# Mutations of a minibinder against a DUF3368 domain-containing protein

Target, a DUF3368 domain-containing protein from unclassified Betaproteobacteria: MAREVVLADASPLIALARVGGLPWLRKLYKSISITEEVRGEATRARELPGAAAIAAAIKQGWIRVLRQEWSEPPLPLLDTGEASSLRAAIALGPGTLVLLDDLQARREAQRLGIAMTGTAGIIVEARRAGLIPAAGPVFARLAEEGFHLGDDLLQAILAELGEK

Starting minibinder, 64 residues: RSEFTQELERTDDRITVRATLREGGVTRELTVTLPPTFDDDEALMLGRFLFYIRFDRPFLDLPV

This is the structural model for those sequences.
């Protein structure tokens, strides 16, 4: 089923940018959208490689910054970027997928019936699409960049993928 | 037409999550055992994700 819009929260966008994974998003989805709140968060430290790659993708036009903002529904448990992303997903309708990593944000998306994936999901899809030969090394690289999966979670994912 | 369900059982020692998809008269099931340090929502989300991997399902076809 073709997705009408793919939205990203800042955390998965930054994580993927730091491991060179923005091209995977482009190949999987052609373009993605972010809210202004997410743009501000994801490009805050522009001298860092992840932020620079995201800024370049915006300039190239395949990461699109939404001009419209939404204030409903209230999402008091979420940070600004997460709340803006879920509000946008509701407004843009049921063709929308949101990239989210934070457990609380994922709980809210589930409650609201919003389709979601996260950094781990994108890495798995990249492997399945043949964009990377193995997911394990990418997860190891994420850990080096400060993006740790819990050991039990990582082991479960790699076991299901048939990787060591 | 298709129905995805999950059951969770927690003891002091472990969490067991059973994910089931009934589709077109076919039933697929995955059972996962996890340490009790996972909260219930984490365990259910992981069970769904592992089901997606195990049965080579497009991630977007599963209920969130």
């Amino acid at each position: 089923m073709a997705r009408e819009v793919v939205l990203a929260d800042a955390s998965p966008l930054i994580a993927l940018a730091r491991v060179g994974g923005l091209p995977w998003l482009r190949k999987l989805y052609k373009s993605i959208s972010i809210t202004e709140e997410v743009r501000g968060e994801a490009t805050r430290a522009r001298e860092l490689p992840g932020a620079a790659a995201i800024a370049a993708a915006i300039k190239q036009g395949w990461i699109r910054v939404l001009r419209q903002e939404w204030s409903e529904p209230p999402l008091p448990l979420l940070d600004t970027g997460e709340a803006s992303s879920l509000r946008a997903a509701i407004a843009l309708g049921p063709g929308t997928l949101v990239l989210l990593d934070d457990l609380q944000a994922r709980r809210e998306a589930q409650r609201l019936g919003i389709a979601m994936t996260g950094t781990a999901g994108i890495i798995v899809e990249a492997r399945r699409a043949g964009l990377i030969p193995a997911a394990g090394p990418v997860f190891a690289r994420l850990a080096e960049e400060g993006f740790h999966l819990g050991d039990d979670l990582l082991q479960a994912i790699l076991a299901e993928l048939g990787e060591k | 037409r298709s129905e995805f369900t999950q059951e969770l059982e927690r003891t002091d020692d472990r969490i067991t999550v059973r994910a089931t998809l009934r589709e077109g008269g076919v039933t697929r099931e995955l059972t996962v055992t996890l340490p009790p340090t996972f909260d219930d929502d984490e365990a259910l989300m992981l069970g769904r994700f592992l089901f997606y991997i195990r049965f080579d399902r497009p991630f977007l076809d599963l209920p969130v």

The site was a largely helical, nonpolar patch of the target, including Val124, Leu153 and Ile157, bordered by Arg107, Arg128 and Glu160. The binder laid a helix across it, and its C-terminal tail reached target Leu97. All structures and binding effects were computed rather than measured. Each mutant was built on and compared with the template, meaning the best design up to that point.

## The binder helix and its flanking loops

Binder Met45, a helix residue lying against target Leu103, Arg106 and Arg107, was changed to Glu. The mutant was predicted to bind far more loosely than the template and was discarded. It could not be placed reliably on the target. The nearby arginines might seem to invite a carboxylate, but Met45 probably covered their aliphatic stems and Leu103, where a charge would be costly to bury.

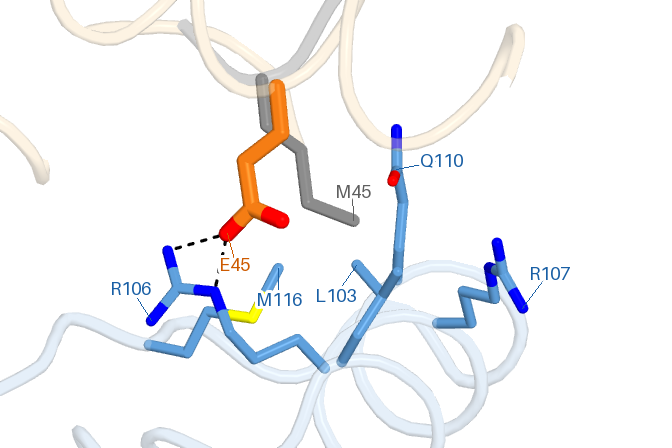
Met45 to Glu, with the old side chain gray, the new one orange, and target Leu103, Arg106 and Arg107 among the residues in blue. Only one of the repeated predictions is pictured each time, with dashes for its possible hydrogen bonds; the text counts only contacts that most of the models share.

Val64 to Gln altered the binder's C-terminal residue, which grazed target Gln110 and Met116. This mutation was predicted to be detrimental to binding and was not kept. No dependable binding mode emerged, which such faint original contacts did little to explain.

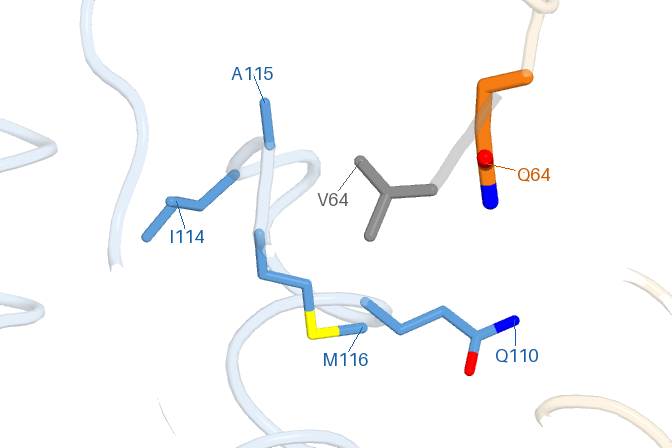
Val64 to Gln, overlaid on the template's pose, near target Gln110, Ile114, Ala115 and Met116.

Binder Asp39, in the loop before the helix, formed a salt bridge with target Arg107. With Val installed there, the design was expected to be an inferior binder, and the template stood. The mutant's position on the target was uncertain. Valine cannot pair with arginine, so loss of the bridge was the likely cause.

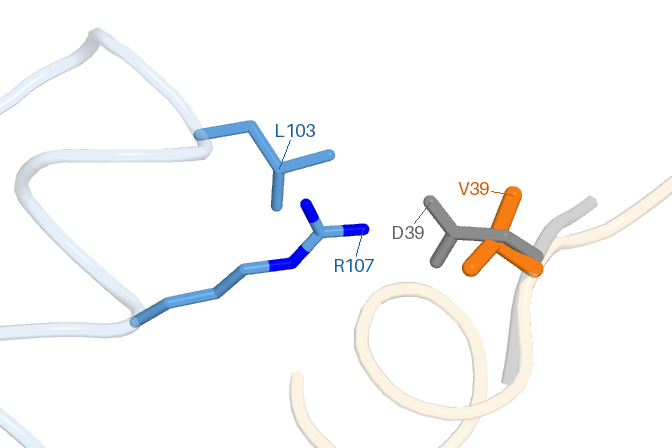
Asp39 to Val beside target Leu103 and Arg107.

Tyr52 to Val and Phe59 to Leu were made together. Binder Tyr52 had a backbone hydrogen bond to target Arg128, while Phe59 only brushed target Thr117 and Glu125. Predicted binding was enhanced, and this mutant became the template. Val52 made only marginal contact with Arg128, but Leu59 settled against target Gly121 and Glu125, and binder Met45 gained contact with target Met116. Leucine may fit the shallow surface over the glycine better than a rigid ring does, although neither mutation was tested alone.

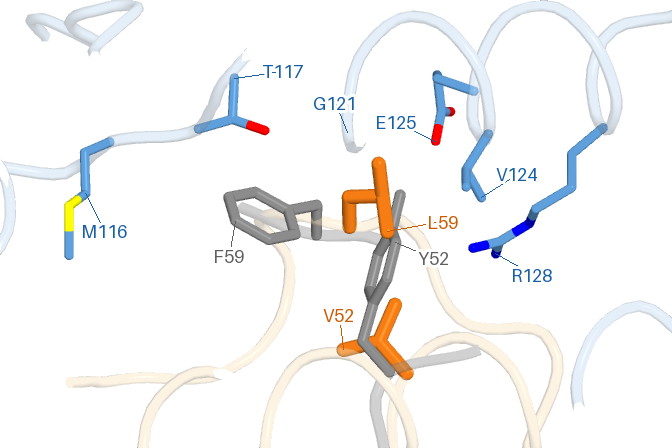
Tyr52 to Val and Phe59 to Leu, with target Thr117, Gly121, Glu125 and Arg128.

Arg57 to Val changed a binder tail residue that made a backbone hydrogen bond to target Arg128. The variant was modelled as associating far less readily than the template and was set aside. No reliable complex was obtained. A β-branched residue may have disfavored the backbone shape needed for that bond.

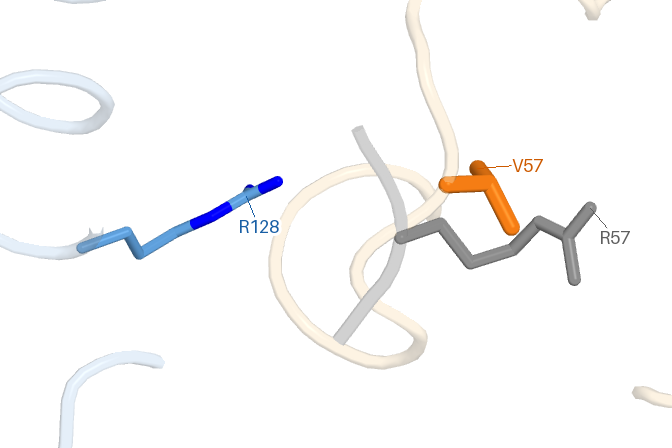
Arg57 to Val next to target Arg128.

Binder Leu60, which rested on target Leu97 and had a backbone hydrogen bond to target Arg3, was changed to Glu. In the prediction this seemed highly unfavorable to binding, and Leu was retained. The mutant had no well-defined placement, plausibly because a carboxylate cannot replace the nonpolar contact between two leucines.

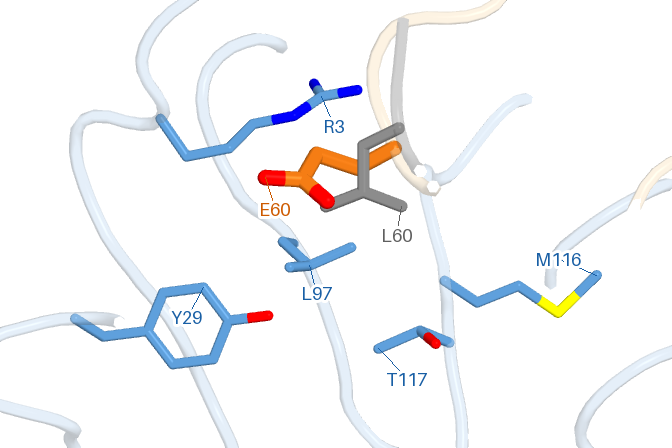
Leu60 to Glu among target Arg3, Tyr29 and Leu97.

Phe38 to Trp was combined with Pro63 to Ala. Binder Phe38 lay against target Asp152, and Pro63 had no persistent partner. The pair was predicted to bind more tightly than the template, and both mutations were carried forward. Trp38 covered target Asp152 and Leu153, and Ala63 lightly touched target Leu97 and Ala115.

The binder also shifted. Its Glu42 and Met45 gained contact with target Leu153, and its Leu46 with Ala156, while its Asp41, Glu42 and Met45 stopped packing against target Arg107, Leu103 and Arg106, respectively. The larger indole may have drawn the helix toward Leu153, or removing proline may have freed the tail; the two effects were not separated.

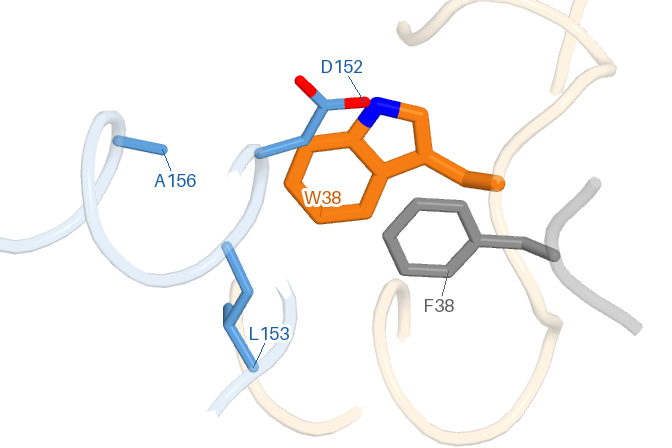
Phe38 to Trp with target Asp152, Leu153 and Ala156.

Arg54 to Ala was paired with Val64 to Leu. Binder Arg54 lay along target Glu160 and formed a salt bridge with it, whereas Val64 grazed target Ala115. Together the mutations were predicted to be strongly detrimental, and neither was kept. The complex could not be modelled with confidence. Loss of the charge pair was the simplest explanation, although Leu64 may have contributed.

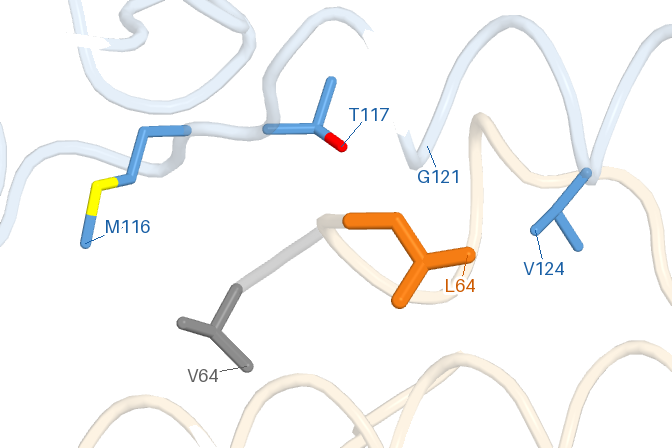
Val64 to Leu, overlaid on the template's pose, with target Met116, Thr117, Gly121 and Val124.

## The central patch and its surroundings

Binder Phe49 sat in the helix against target Ala120, Gly121, Val124 and Ile157. With Leu in its place, the design was expected to be a far superior binder, and it became the template. Leu49 kept only the Gly121 and Ile157 contacts, but binder Leu44 now met target Gln110, and binder Ala63 formed a backbone-to-backbone hydrogen bond with target Gly95. The smaller, still hydrophobic side chain probably let the rest of the binder seat better.

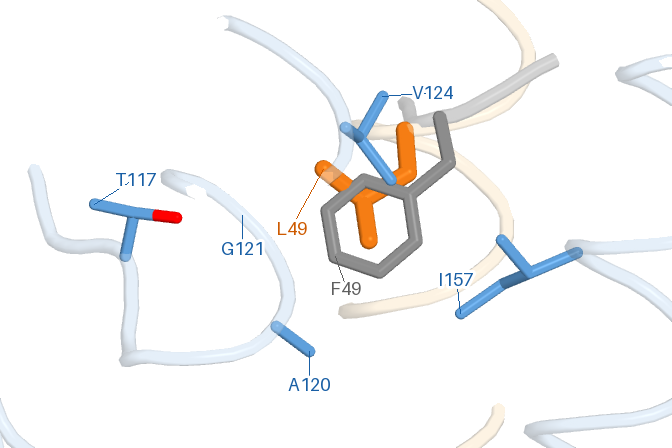
Phe49 to Leu facing target Ala120, Gly121, Val124 and Ile157.

Arg57 to Val was tried again on this template, where binder Arg57 only skimmed target Glu125 and Arg128. It appeared unfavorable to computed binding and was not adopted. Val57 made the same light contacts, but binder Asp61 came close to the like-charged target Glu4, and binder Glu42 lost contact with target Leu153. The cost therefore seemed indirect, perhaps again arising from the shape of the tail.

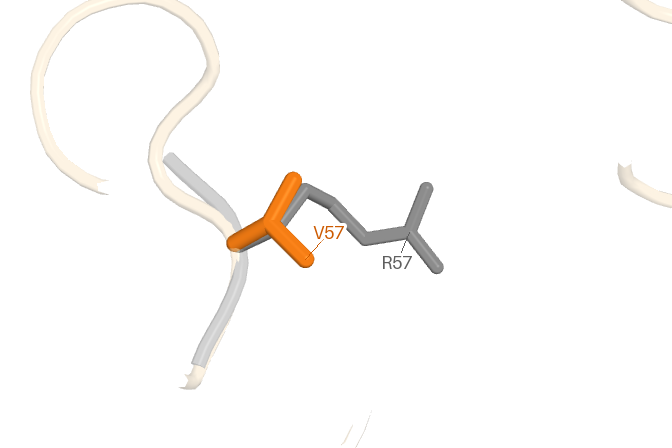
Arg57 to Val, with no target residue near enough to be drawn.

Glu3 to Thr altered the binder's first strand, at a position with no lasting target contact. The variant was predicted to associate about as readily as the template, which was left unchanged. Thr3 found no partner either, as might be expected outside the interface.

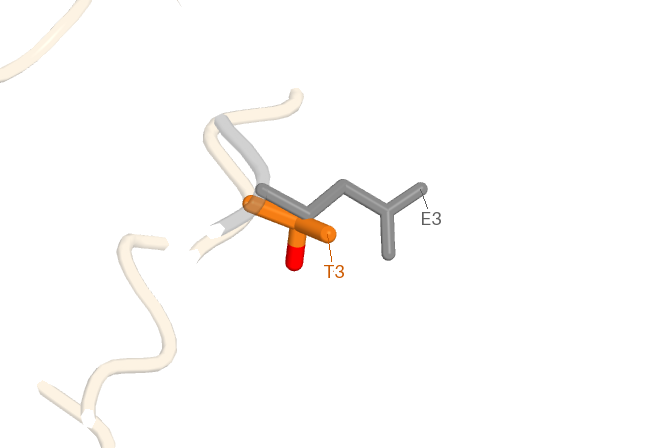
Glu3 to Thr, with no target residue within drawing range.

Thr20 to Ile and Leu50 to Ala were introduced together. Binder Thr20, on the second strand, made no steady contact, while Leu50 in the helix leaned on target Glu160. The combination appeared very unfavorable to predicted binding and was dropped. No trustworthy binding mode remained. Shortening Leu50 probably removed useful packing, but an effect of Ile20 on the binder's fold could not be excluded.

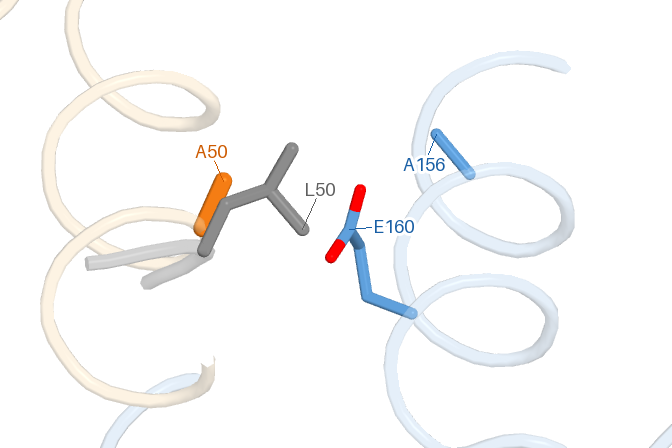
Leu50 to Ala opposite target Ala156 and Glu160.

## The tail and the charged rim

Leu44 to His and Pro58 to Glu replaced binder residues that rested on target Gln110 and Arg128, respectively. Binding was predicted to be much looser than the template's, and both were rejected. The mutant's placement was unresolved. Although Glu could in principle pair with Arg128, both mutations made a nonpolar contact polar, and losing proline may also have slackened the tail.

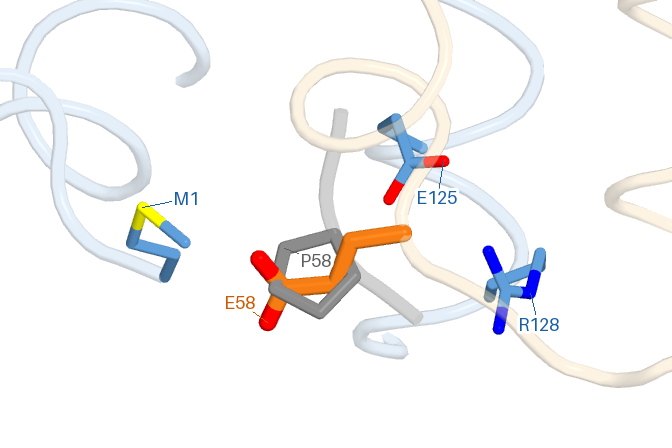
Pro58 to Glu near target Met1, Glu125 and Arg128.

Arg48 to Phe was made with Leu59 to His. Binder Arg48 scarcely reached target Met116, whereas Leu59 lay on target Thr117, Gly121 and Glu125, with a backbone hydrogen bond to the last. The pair was predicted to be severely detrimental and was not carried forward.

In a shifted pose, Phe48 met target Thr117, and His59 lay against target Leu28 and hydrogen-bonded to its backbone. Binder Leu49 and Asp61 gained contact with target Ala120 and Arg3, respectively. However, binder Asp39 lost its salt bridge to target Arg107, and binder Asp41 switched its bridge from target Arg106 to Arg107. The polar histidine may have suited the leucine's niche poorly, though either mutation could have moved the binder.

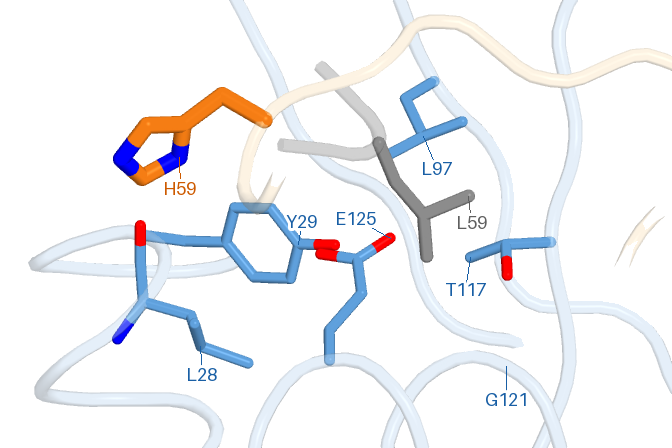
Leu59 to His with target Leu28, Thr117, Gly121 and Glu125.

Binder Pro58, lying against target Arg128, was next changed alone, to Phe. With this ring installed, the design was expected to be a much inferior binder, so Pro stayed. No confident arrangement was found. As with Glu at this position, the tail may have missed proline's compact shape and backbone constraint.

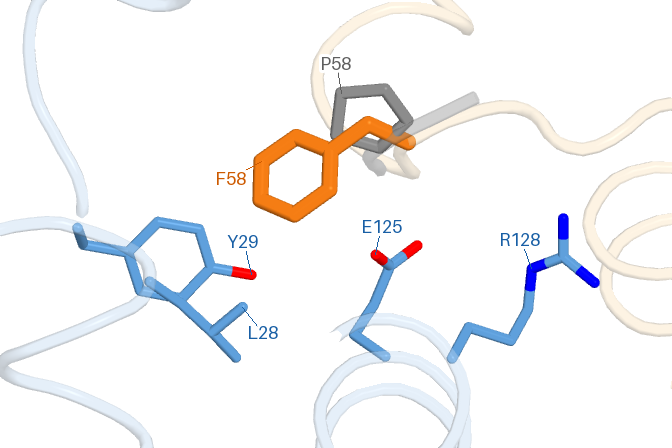
Pro58 to Phe near target Leu28, Tyr29, Glu125 and Arg128.

Ala63 to Glu altered a binder residue that touched target Leu97 and shared a backbone hydrogen bond with target Gly95. Computed binding was greatly diminished, and the template was retained. Glu63 lay instead against target Arg3 and Ala115, while binder Asp41 lost its contacts with target Leu103 and Arg106, including the salt bridge. A long, charged side chain probably prevented the close backbone approach that alanine allowed.

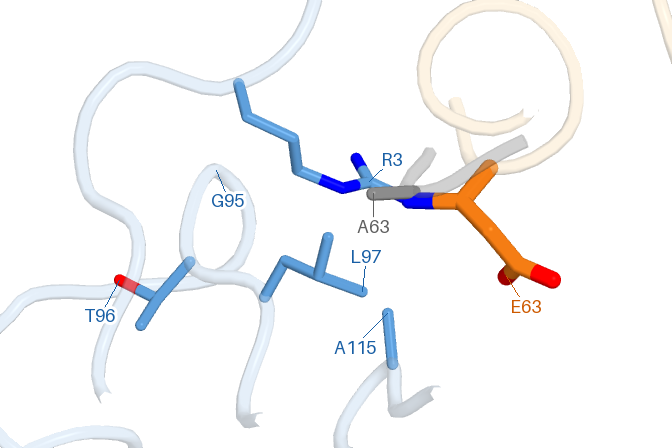
Ala63 to Glu among target Arg3, Gly95, Leu97 and Ala115.

Arg57 to Val and Leu60 to Glu were then combined. Binder Arg57 brushed target Glu125 and Arg128, and Leu60 now nestled among target Glu4, Val6, Tyr29 and Leu97. The variant was predicted to associate far less readily than the template and was discarded. It had no dependable pose. Each mutation had been unfavorable alone, and Glu60 would presumably bring charge into a mostly nonpolar pocket beside an acidic residue.

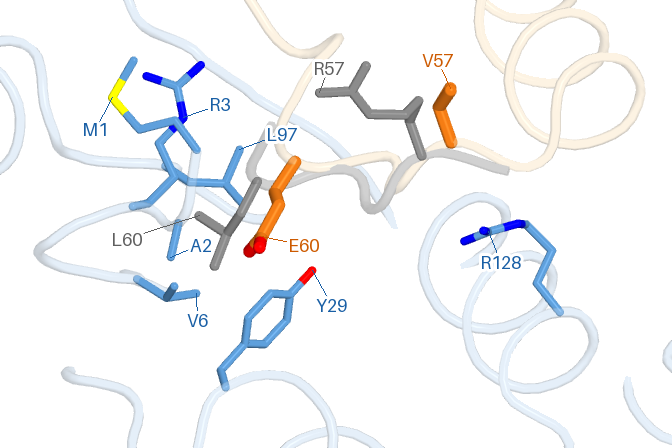
Arg57 to Val and Leu60 to Glu, with target Arg3, Val6, Tyr29, Leu97 and Arg128.

Glu42 to Asp was paired with Asp56 to Ser. Binder Glu42 lay on target Leu153, and Asp56 formed a salt bridge with target Arg128. The pair seemed strongly unfavorable to modelled binding and was not kept. Asp42 still reached Leu153, but Ser56 only grazed Arg128. Binder Asp41 again traded target Arg106 for Arg107, and binder Asp39 lost its bridge. The lost charge pairs probably explained the result, though it could not be assigned to either mutation.

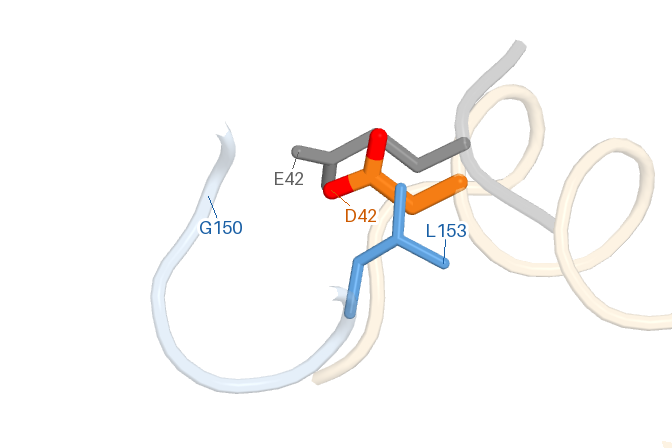
Glu42 to Asp beside target Gly150 and Leu153.

## The whole interface

The best design carried Phe38 to Trp, Phe49 to Leu, Tyr52 to Val, Phe59 to Leu and Pro63 to Ala. It was predicted to bind far better than the starting design, and its interface was modelled with confidence.

Its sequence: RSEFTQELERTDDRITVRATLREGGVTRELTVTLPPTWDDDEALMLGRLLFVIRFDRPLLDLAV

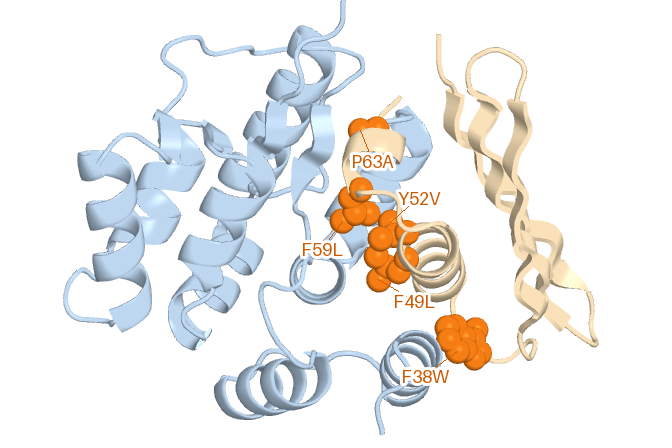
The final complex, with the target pale blue, the binder pale orange and side chains that differ from the start as orange spheres.

The predictions favored a binder helix with an aliphatic face, in which Met45, Leu46, Leu49, Leu50 and Ile53 covered the target surface around Gly121, Val124, Leu153, Ile157 and Glu160. Leu rather than Phe at binder position 49 was the only gain traced to a single mutation. Binder Trp38, introduced as one of a pair, extended this face over target Asp152 and Leu153. At the rim, the preferred design matched binder Asp39, Asp41 and Asp56 with target Arg107, Arg106 and Arg128, and binder Arg54 with target Glu160.

In the binder's tail, the predictions favored Arg over Val at 57, proline at 58, leucines at 59 and 60, and a small residue at 63 whose backbone could reach target Gly95. They disfavored Glu at the nonpolar positions 45, 60 and 63, even with a target arginine nearby, as well as Gln at 64. Every mutant that replaced a salt-bridging residue with a neutral one was also predicted to bind less well, although only Asp39 was tested alone.